Fitting a minibinder to an OmpR/PhoB-type domain

The site on this OmpR/PhoB-type domain-containing protein from Actinosynnema sp. ALI-1.44 posed a problem of mixed chemistry: leucine, valine and isoleucine side chains lay beside charged arginines and polar loops. A 71-residue minibinder had to cover the nonpolar surface while accommodating its polar neighbours. All structures and binding outcomes below were computed, and none came from experiment.

Target sequence: MLSDDGSPVRIGSGRLRCLLAALVLKANNVVGFDELVEAVWGDDLPANPRPAVYTLVARLRAIIGNAAAIEAGADGYRLGSRRSRRGVGVVA

Starting binder sequence: SFERLFYAALRELESLIEEEKAAGVGPDFLDLAEFMKEIFEKRNGKSYETLYPGTILFISIVKNILEEARN

Modelled complex:
Amino acid sequence: MLSDDGSPVRIGSGRLRCLLAALVLKANNVVGFDELVEAVWGDDLPANPRPAVYTLVARLRAIIGNAAAIEAGADGYRLGSRRSRRGVGVVA
Amino acid sequence: SFERLFYAALRELESLIEEEKAAGVGPDFLDLAEFMKEIFEKRNGKSYETLYPGTILFISIVKNILEEARN
């Protein structure tokens, strides 16, 4: 449900809010795509959930700037501090 | 203890929310900050140790948004 006072839908705020909440509540741990989709849309699934998540993550990254990092995992995303990214991409 | 750190973080978040109200930052972010404060306060069965890193990260995000709004 949107606003009780009949105001225009604030879809960006509501969906970004749910995405951020899911990531923050599991800070430093990967949140899977299925869990992110459930957190953001619940019963109102988009036709193409993965592109919709990618778009929201891009917008969220723009908002959070250098304050934290959203790192892509194998099948999901993780919110952490910039220091928690150590060891990325180093394989002998 | 994480309990003390966690509640100190919540107090800081509340102070930042009041600062945002005074600065006139758009209602979308204010709604987000208040929503997250309620989520942290309820804890939803999570330990203080589990929640504390998220509260610190969210506070950092709030501070960054406030700083950018002033520019």

The binder initially met the target through its second and third helices. Each candidate carried mutations in the binder and was compared with the working design, the best sequence up to that point.

1. Following P27W + D31E + F58N, predicted binding was greatly reduced. Pro27 and Asp31 had only grazed the target's Arg10 and Arg17, respectively, whereas Phe58 had packed against its Leu20. No reliable pose emerged. Replacing a nonpolar ring with an amide plausibly contributed, although the three effects could not be separated.

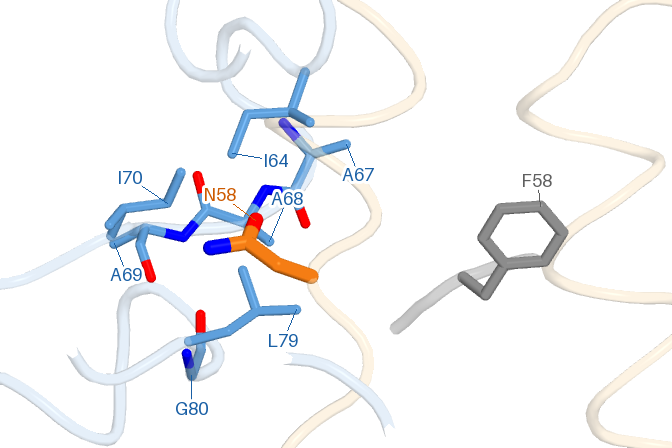
Overlay of F58N near target Ile64, Ala68 and Leu79, with the old side chain gray, the new one orange and target residues blue. Dashes in these pictures mark polar contacts in a single prediction; the discussion ignores those that don't recur across predictions.

2. Variant L32E + F58Y + I61V was predicted to lower affinity. In a shifted pose, Glu32 formed a salt bridge with the target's Arg17 but lost leucine's contact with Leu20. Tyr58 added target Val24, while the shorter Val61 kept Ile64 and lost Ala68. The new charge pair apparently could not repay the lost packing.

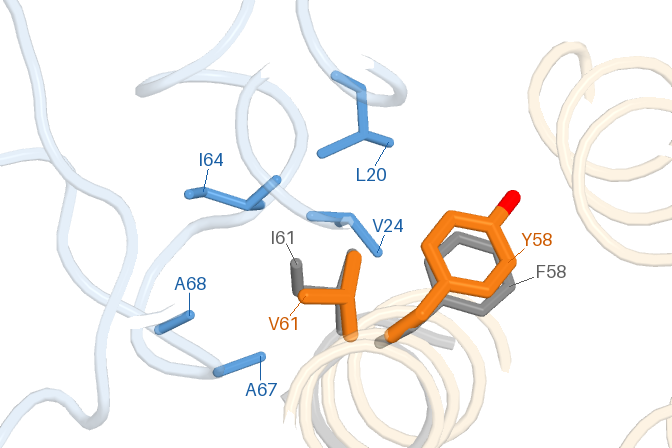
I61V and F58Y with target Leu20, Val24, Ile64 and Ala68.

3. With D28S + L32R + F35W, modelled binding deteriorated sharply, and the binder could not be placed with confidence. Asp28 had rested on the target's Ser13, and both Leu32 and Phe35 on its Arg17. Arginine at position 32 may have repelled Arg17 while fitting poorly against nearby Leu20.

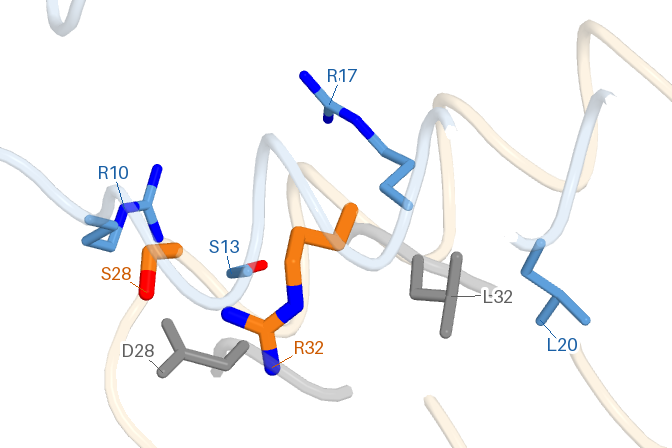
Overlay of L32R and D28S near target Ser13, Arg17 and Leu20.

4. Following L57F + I65Y, predicted binding was greatly enhanced. Phe57 retained the target's Leu79 and Gly80 and exchanged Ser81 for Ala27. Tyr65 packed on target Ala67, whereas isoleucine had only brushed Ile63. The pose shifted, bringing binder Asp28 onto Ile63 and Phe29 onto Ile63 and Ile64, while binder Ile39 and Ile61 lost their packing on Leu25 and Ile64, respectively. The rings probably favored this new seating, though neither was tested alone. This became the working design.

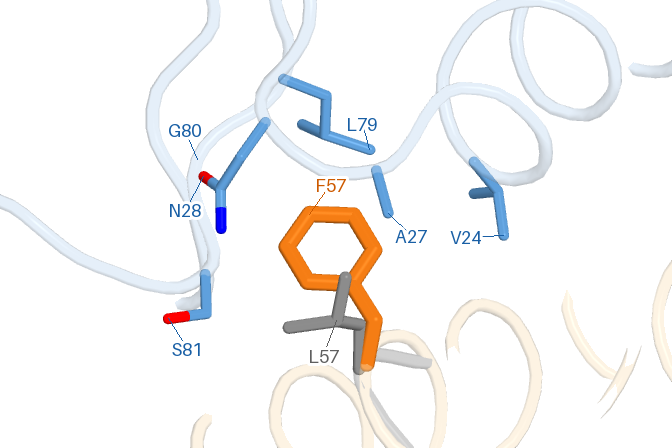
Overlay of L57F with target Ala27, Leu79, Gly80 and Ser81.

5. Variant D31S + E68K was predicted to lower affinity substantially. Asp31's salt bridge to the target's Arg17 became a hydrogen bond from serine, and Lys68 lost glutamate's faint contact with target Asn66. The pose shifted, reversing the packing changes of binder residues 28, 29, 39 and 61. Negative charge may have helped hold the binder in place.

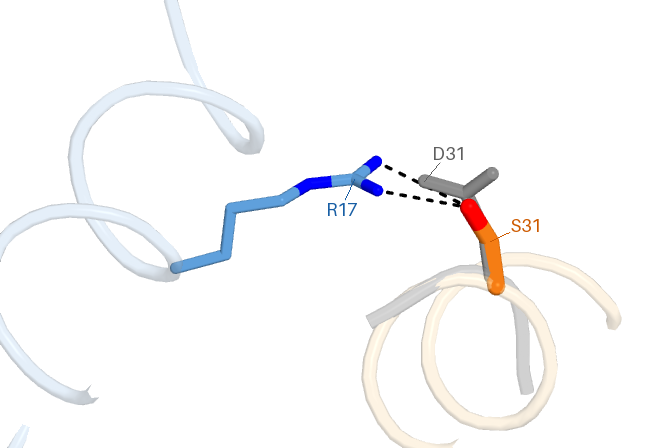
Overlay of D31S beside target Arg17.

6. With F29T + F40Y + F57K, modelled binding deteriorated severely, leaving no dependable pose. Phe29 had covered the target's Ile63 and Ile64, Phe40 its Val24, and Phe57 its Ala27, Leu79 and Gly80. Each replacement brought a polar or charged group to a largely nonpolar contact, a likely liability.

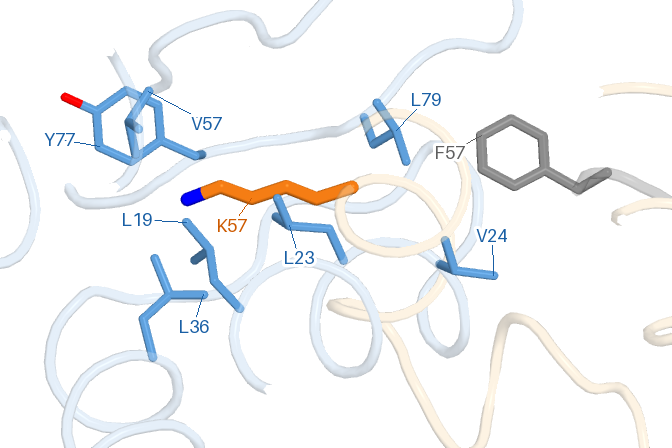
Overlay of F57K near target Leu23, Val24 and Leu79.

7. Following E38R + G54A, predicted binding was enhanced. Gly54 had scarcely reached the target's Val24, but alanine's methyl group packed on Leu25. Arg38 placed a positive charge near target Arg17, where glutamate had made no lasting contact. Added packing and alanine's preference for helices perhaps outweighed that repulsion. Both mutations entered the working design.

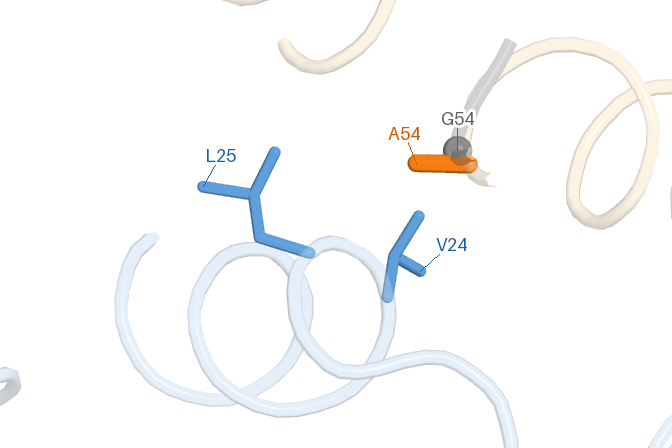
G54A beside target Val24 and Leu25.

8. Variant R43V + T55A was predicted to lower affinity. Neither position touched the target consistently, before or after, yet binder Phe40 lost its packing on target Val24. Any effect was presumably indirect.

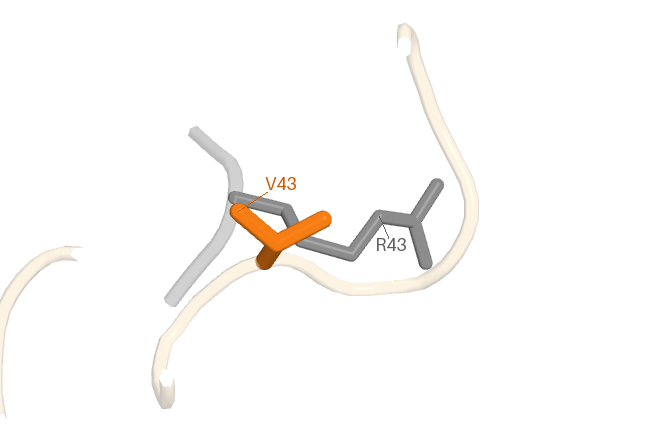
R43V, with no target residue close enough to be drawn.

9. With F29H + F35P + E68Q, modelled binding deteriorated sharply. His29 gave up the target's Ile63 and Ile64. Pro35 still touched target Arg17, but proline tends to distort helices. Gln68 traded a salt bridge with target Arg82 for packing and a backbone hydrogen bond at Asn66. Binder Asp28, Leu32 and Met36 also lost contacts, suggesting that the second helix had loosened.

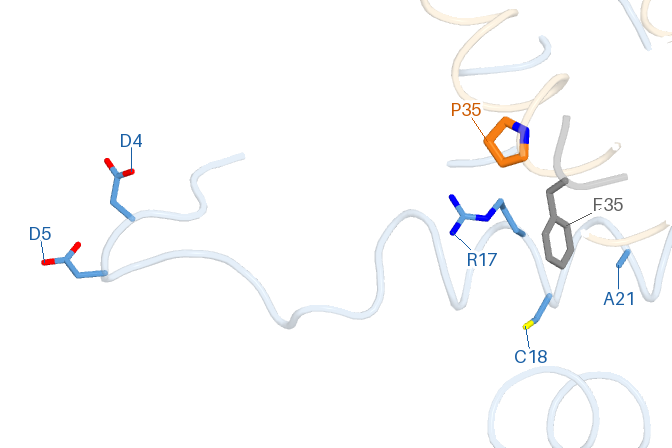
F35P near target Arg17, Cys18 and Ala21.

10. Following F2Y + G26D, predicted binding was essentially unaltered. Neither position, in the first helix and a loop respectively, engaged the target steadily in either form, which probably explained the tolerance. The mutations were not retained.

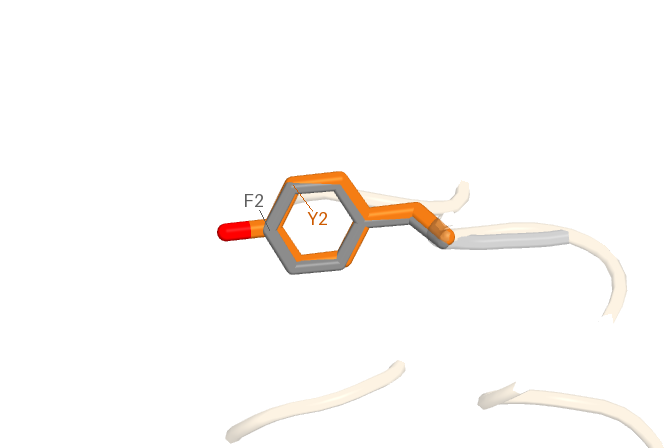
Overlay of F2Y, with no target residue close enough to be drawn.

11. Variant L32Y + I39A was predicted to lower affinity. Tyr32 kept leucine's partners on the target: Leu16, Arg17, Leu20 and Ile63. Ala39 lost a light touch on target Leu25, and binder Asp28 left Ile63. The larger ring may have displaced that neighbour without adding useful packing.

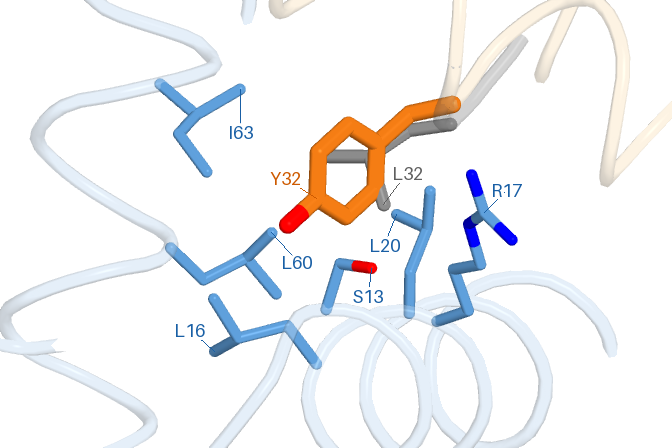
L32Y among target Leu16, Arg17, Leu20 and Ile63.

12. With F29Y + L32F, modelled binding deteriorated markedly. Phe32 reached the target's Leu60 as well as leucine's former partners, but Tyr29 lost Ile64 and held only Ile63. Crowding or a poorly accommodated hydroxyl could have been responsible; reaching an additional residue did not ensure a better fit.

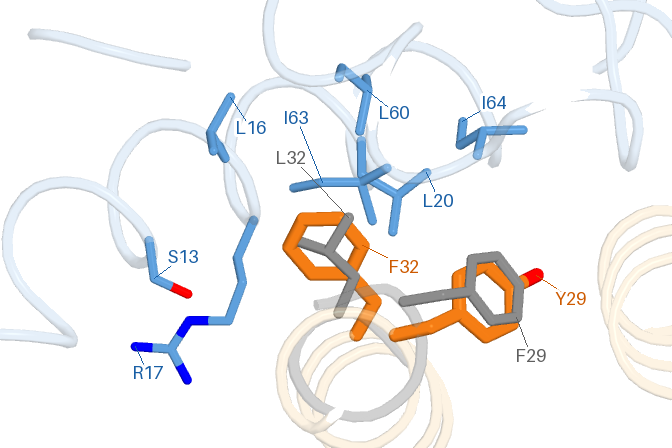
L32F and F29Y with target Leu20, Leu60, Ile63 and Ile64.

13. Following I39W + S60Q, predicted binding stayed about the same. Trp39 packed on the target's Ala21 and Leu25, where isoleucine had made only slight contact, but binder Phe40 lost target Val24. Gln60, like serine, merely skimmed target Ser81. Gain and loss may have cancelled, and the working design was kept.

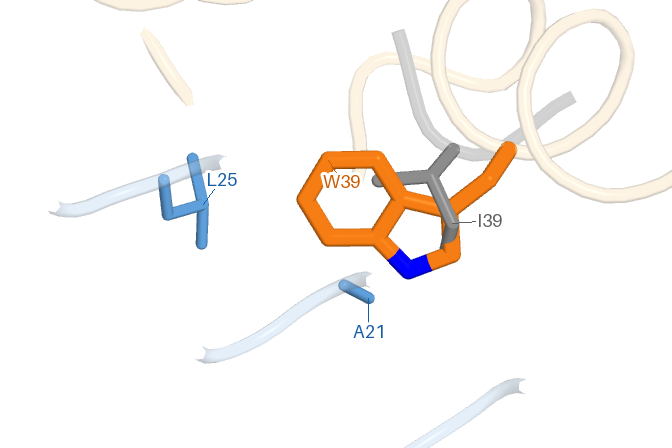
I39W beside target Ala21 and Leu25.

14. Variant F40W + A54S was predicted to lower affinity greatly and yielded no credible pose. Phe40 and Ala54 had covered the target's adjacent Val24 and Leu25. A bulkier ring, a hydroxyl against leucine, or both could have spoiled this patch.

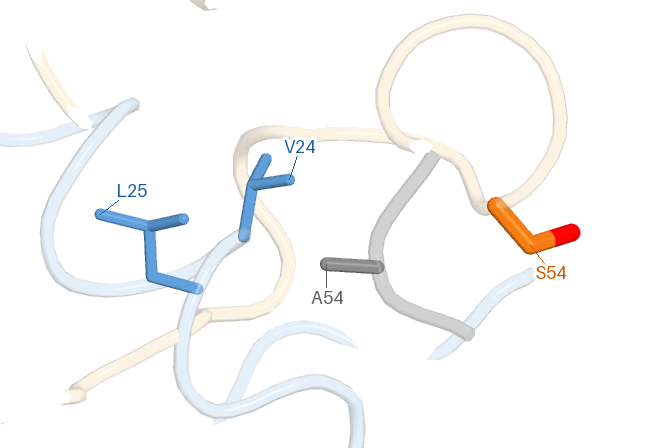
Overlay of A54S near target Val24 and Leu25.

15. With K46N + I61D + Y65L, modelled binding deteriorated severely, and the placement became uncertain. Lys46 had only grazed the target's Leu25, but Ile61 had packed on its Ala67, Ala68 and Leu79, and Tyr65 on Ala67. Burying aspartate there would be costly, and losing the ring may have added to the penalty.

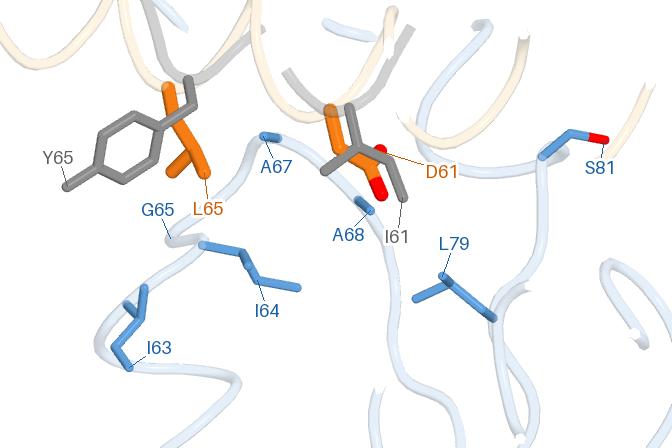
I61D and Y65L near target Ala67, Ala68 and Leu79.

16. Following L32M + F35L + A54E, predicted binding was greatly reduced, with no trustworthy pose. Leu32 and Phe35 had both packed against the target's Arg17, and Ala54 against its Leu25. A carboxylate facing leucine was the clearest chemical mismatch, although the other mutations could also have mattered.

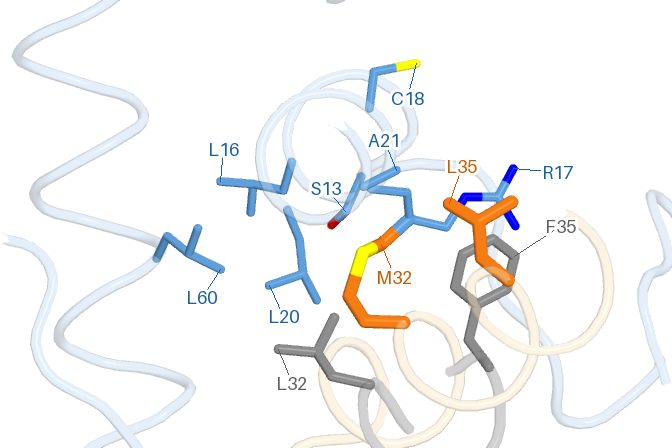
L32M and F35L near target Leu16, Arg17 and Leu20.

17. Variant D28Q + R38Q + A54L was predicted to enhance affinity. Gln28 kept the contact with the target's Ile63 without aspartate's charge. Gln38 made no lasting contact but removed the positive charge near target Arg17. Leu54 offered target Leu25 a larger nonpolar surface than alanine had. Any of these could have helped, and all three joined the working design.

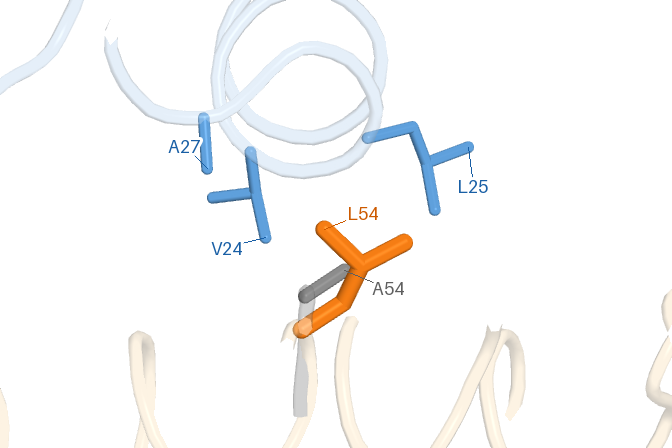
A54L with target Val24, Leu25 and Ala27.

18. With D31R + F58H + N64D, modelled binding deteriorated sharply, and no convincing complex formed. Asp31 had paired with the target's Arg17, Phe58 had packed on its Val24, and Asn64 had hydrogen-bonded to its Ala67 backbone. The mutations probably turned attraction into repulsion, made a nonpolar contact more polar and removed a hydrogen-bond donor.

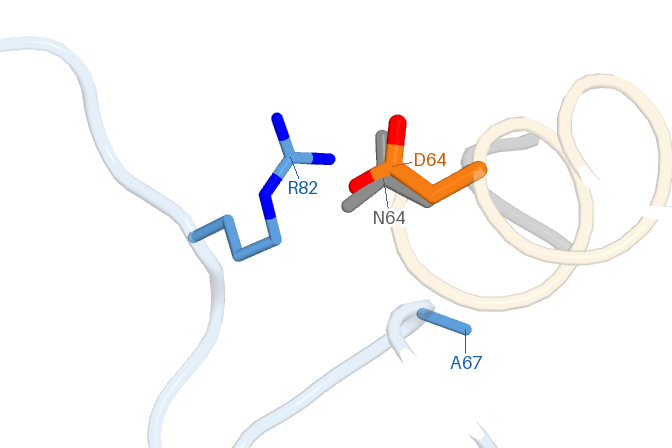
Overlay of N64D near target Ala67 and Arg82.

19. Following F40W + I61M, predicted binding was greatly reduced, again without a reliable pose. Phe40 had only brushed the target's Val24 and Leu25, while Ile61 had packed on its Ala67, Ala68 and Leu79. Both replacements were nonpolar, so shape was the likelier problem. Tryptophan at 40 had also accompanied the loss in candidate 14, but was never tested alone.

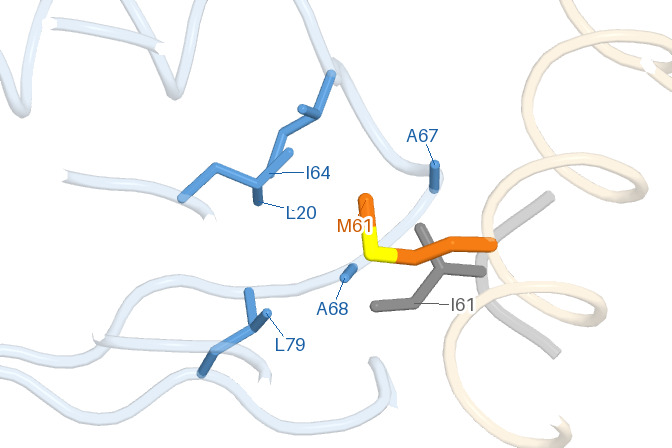
I61M near target Ala67, Ala68 and Leu79.

Candidate 17 was the best design overall. It differed from the start by D28Q + E38Q + G54L + L57F + I65Y and had a confidently modelled interface, with much stronger predicted binding.

Final binder sequence: SFERLFYAALRELESLIEEEKAAGVGPQFLDLAEFMKQIFEKRNGKSYETLYPLTIFFISIVKNYLEEARN

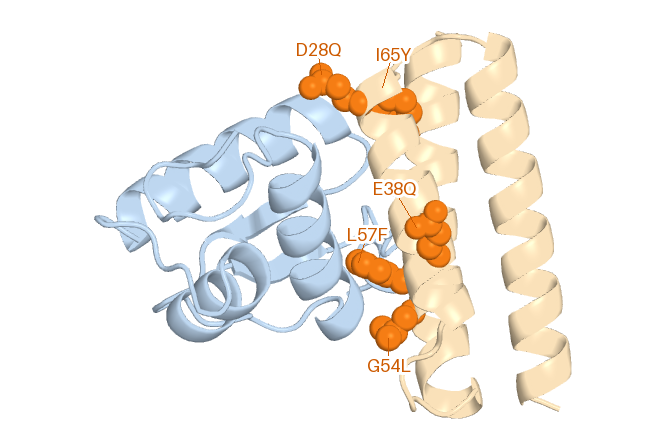
The final complex, with the target pale blue, the binder pale orange and side chains that differ from the start as orange spheres.

The predictions favored broad nonpolar coverage of this target. On the binder's second helix, Phe29 covered target Ile63 and Ile64, Leu32 fitted among Leu16, Arg17, Leu20 and Ile63, and Met36 lay across Leu20, Ala21 and Val24. On the third helix, Leu54 and Phe58 met target Leu25 and Val24, Phe57 reached from Val24 and Ala27 to Leu79, Gly80 and Ser81, and Ile61 and Tyr65 packed around Ala67.

They also favored a few matched polar groups: binder Asp31 paired with target Arg17, with Phe35 packed alongside, binder Asn64 bonded to the Ala67 backbone, and neutral glutamines at binder positions 28 and 38. Disfavored candidates placed positive charge at 31 or 32, polar or charged groups at 29, 54, 57, 58 or 61, larger rings at 32 or 40, or proline in the second helix. Because mutations always came in groups, these preferences remained inferences about each position.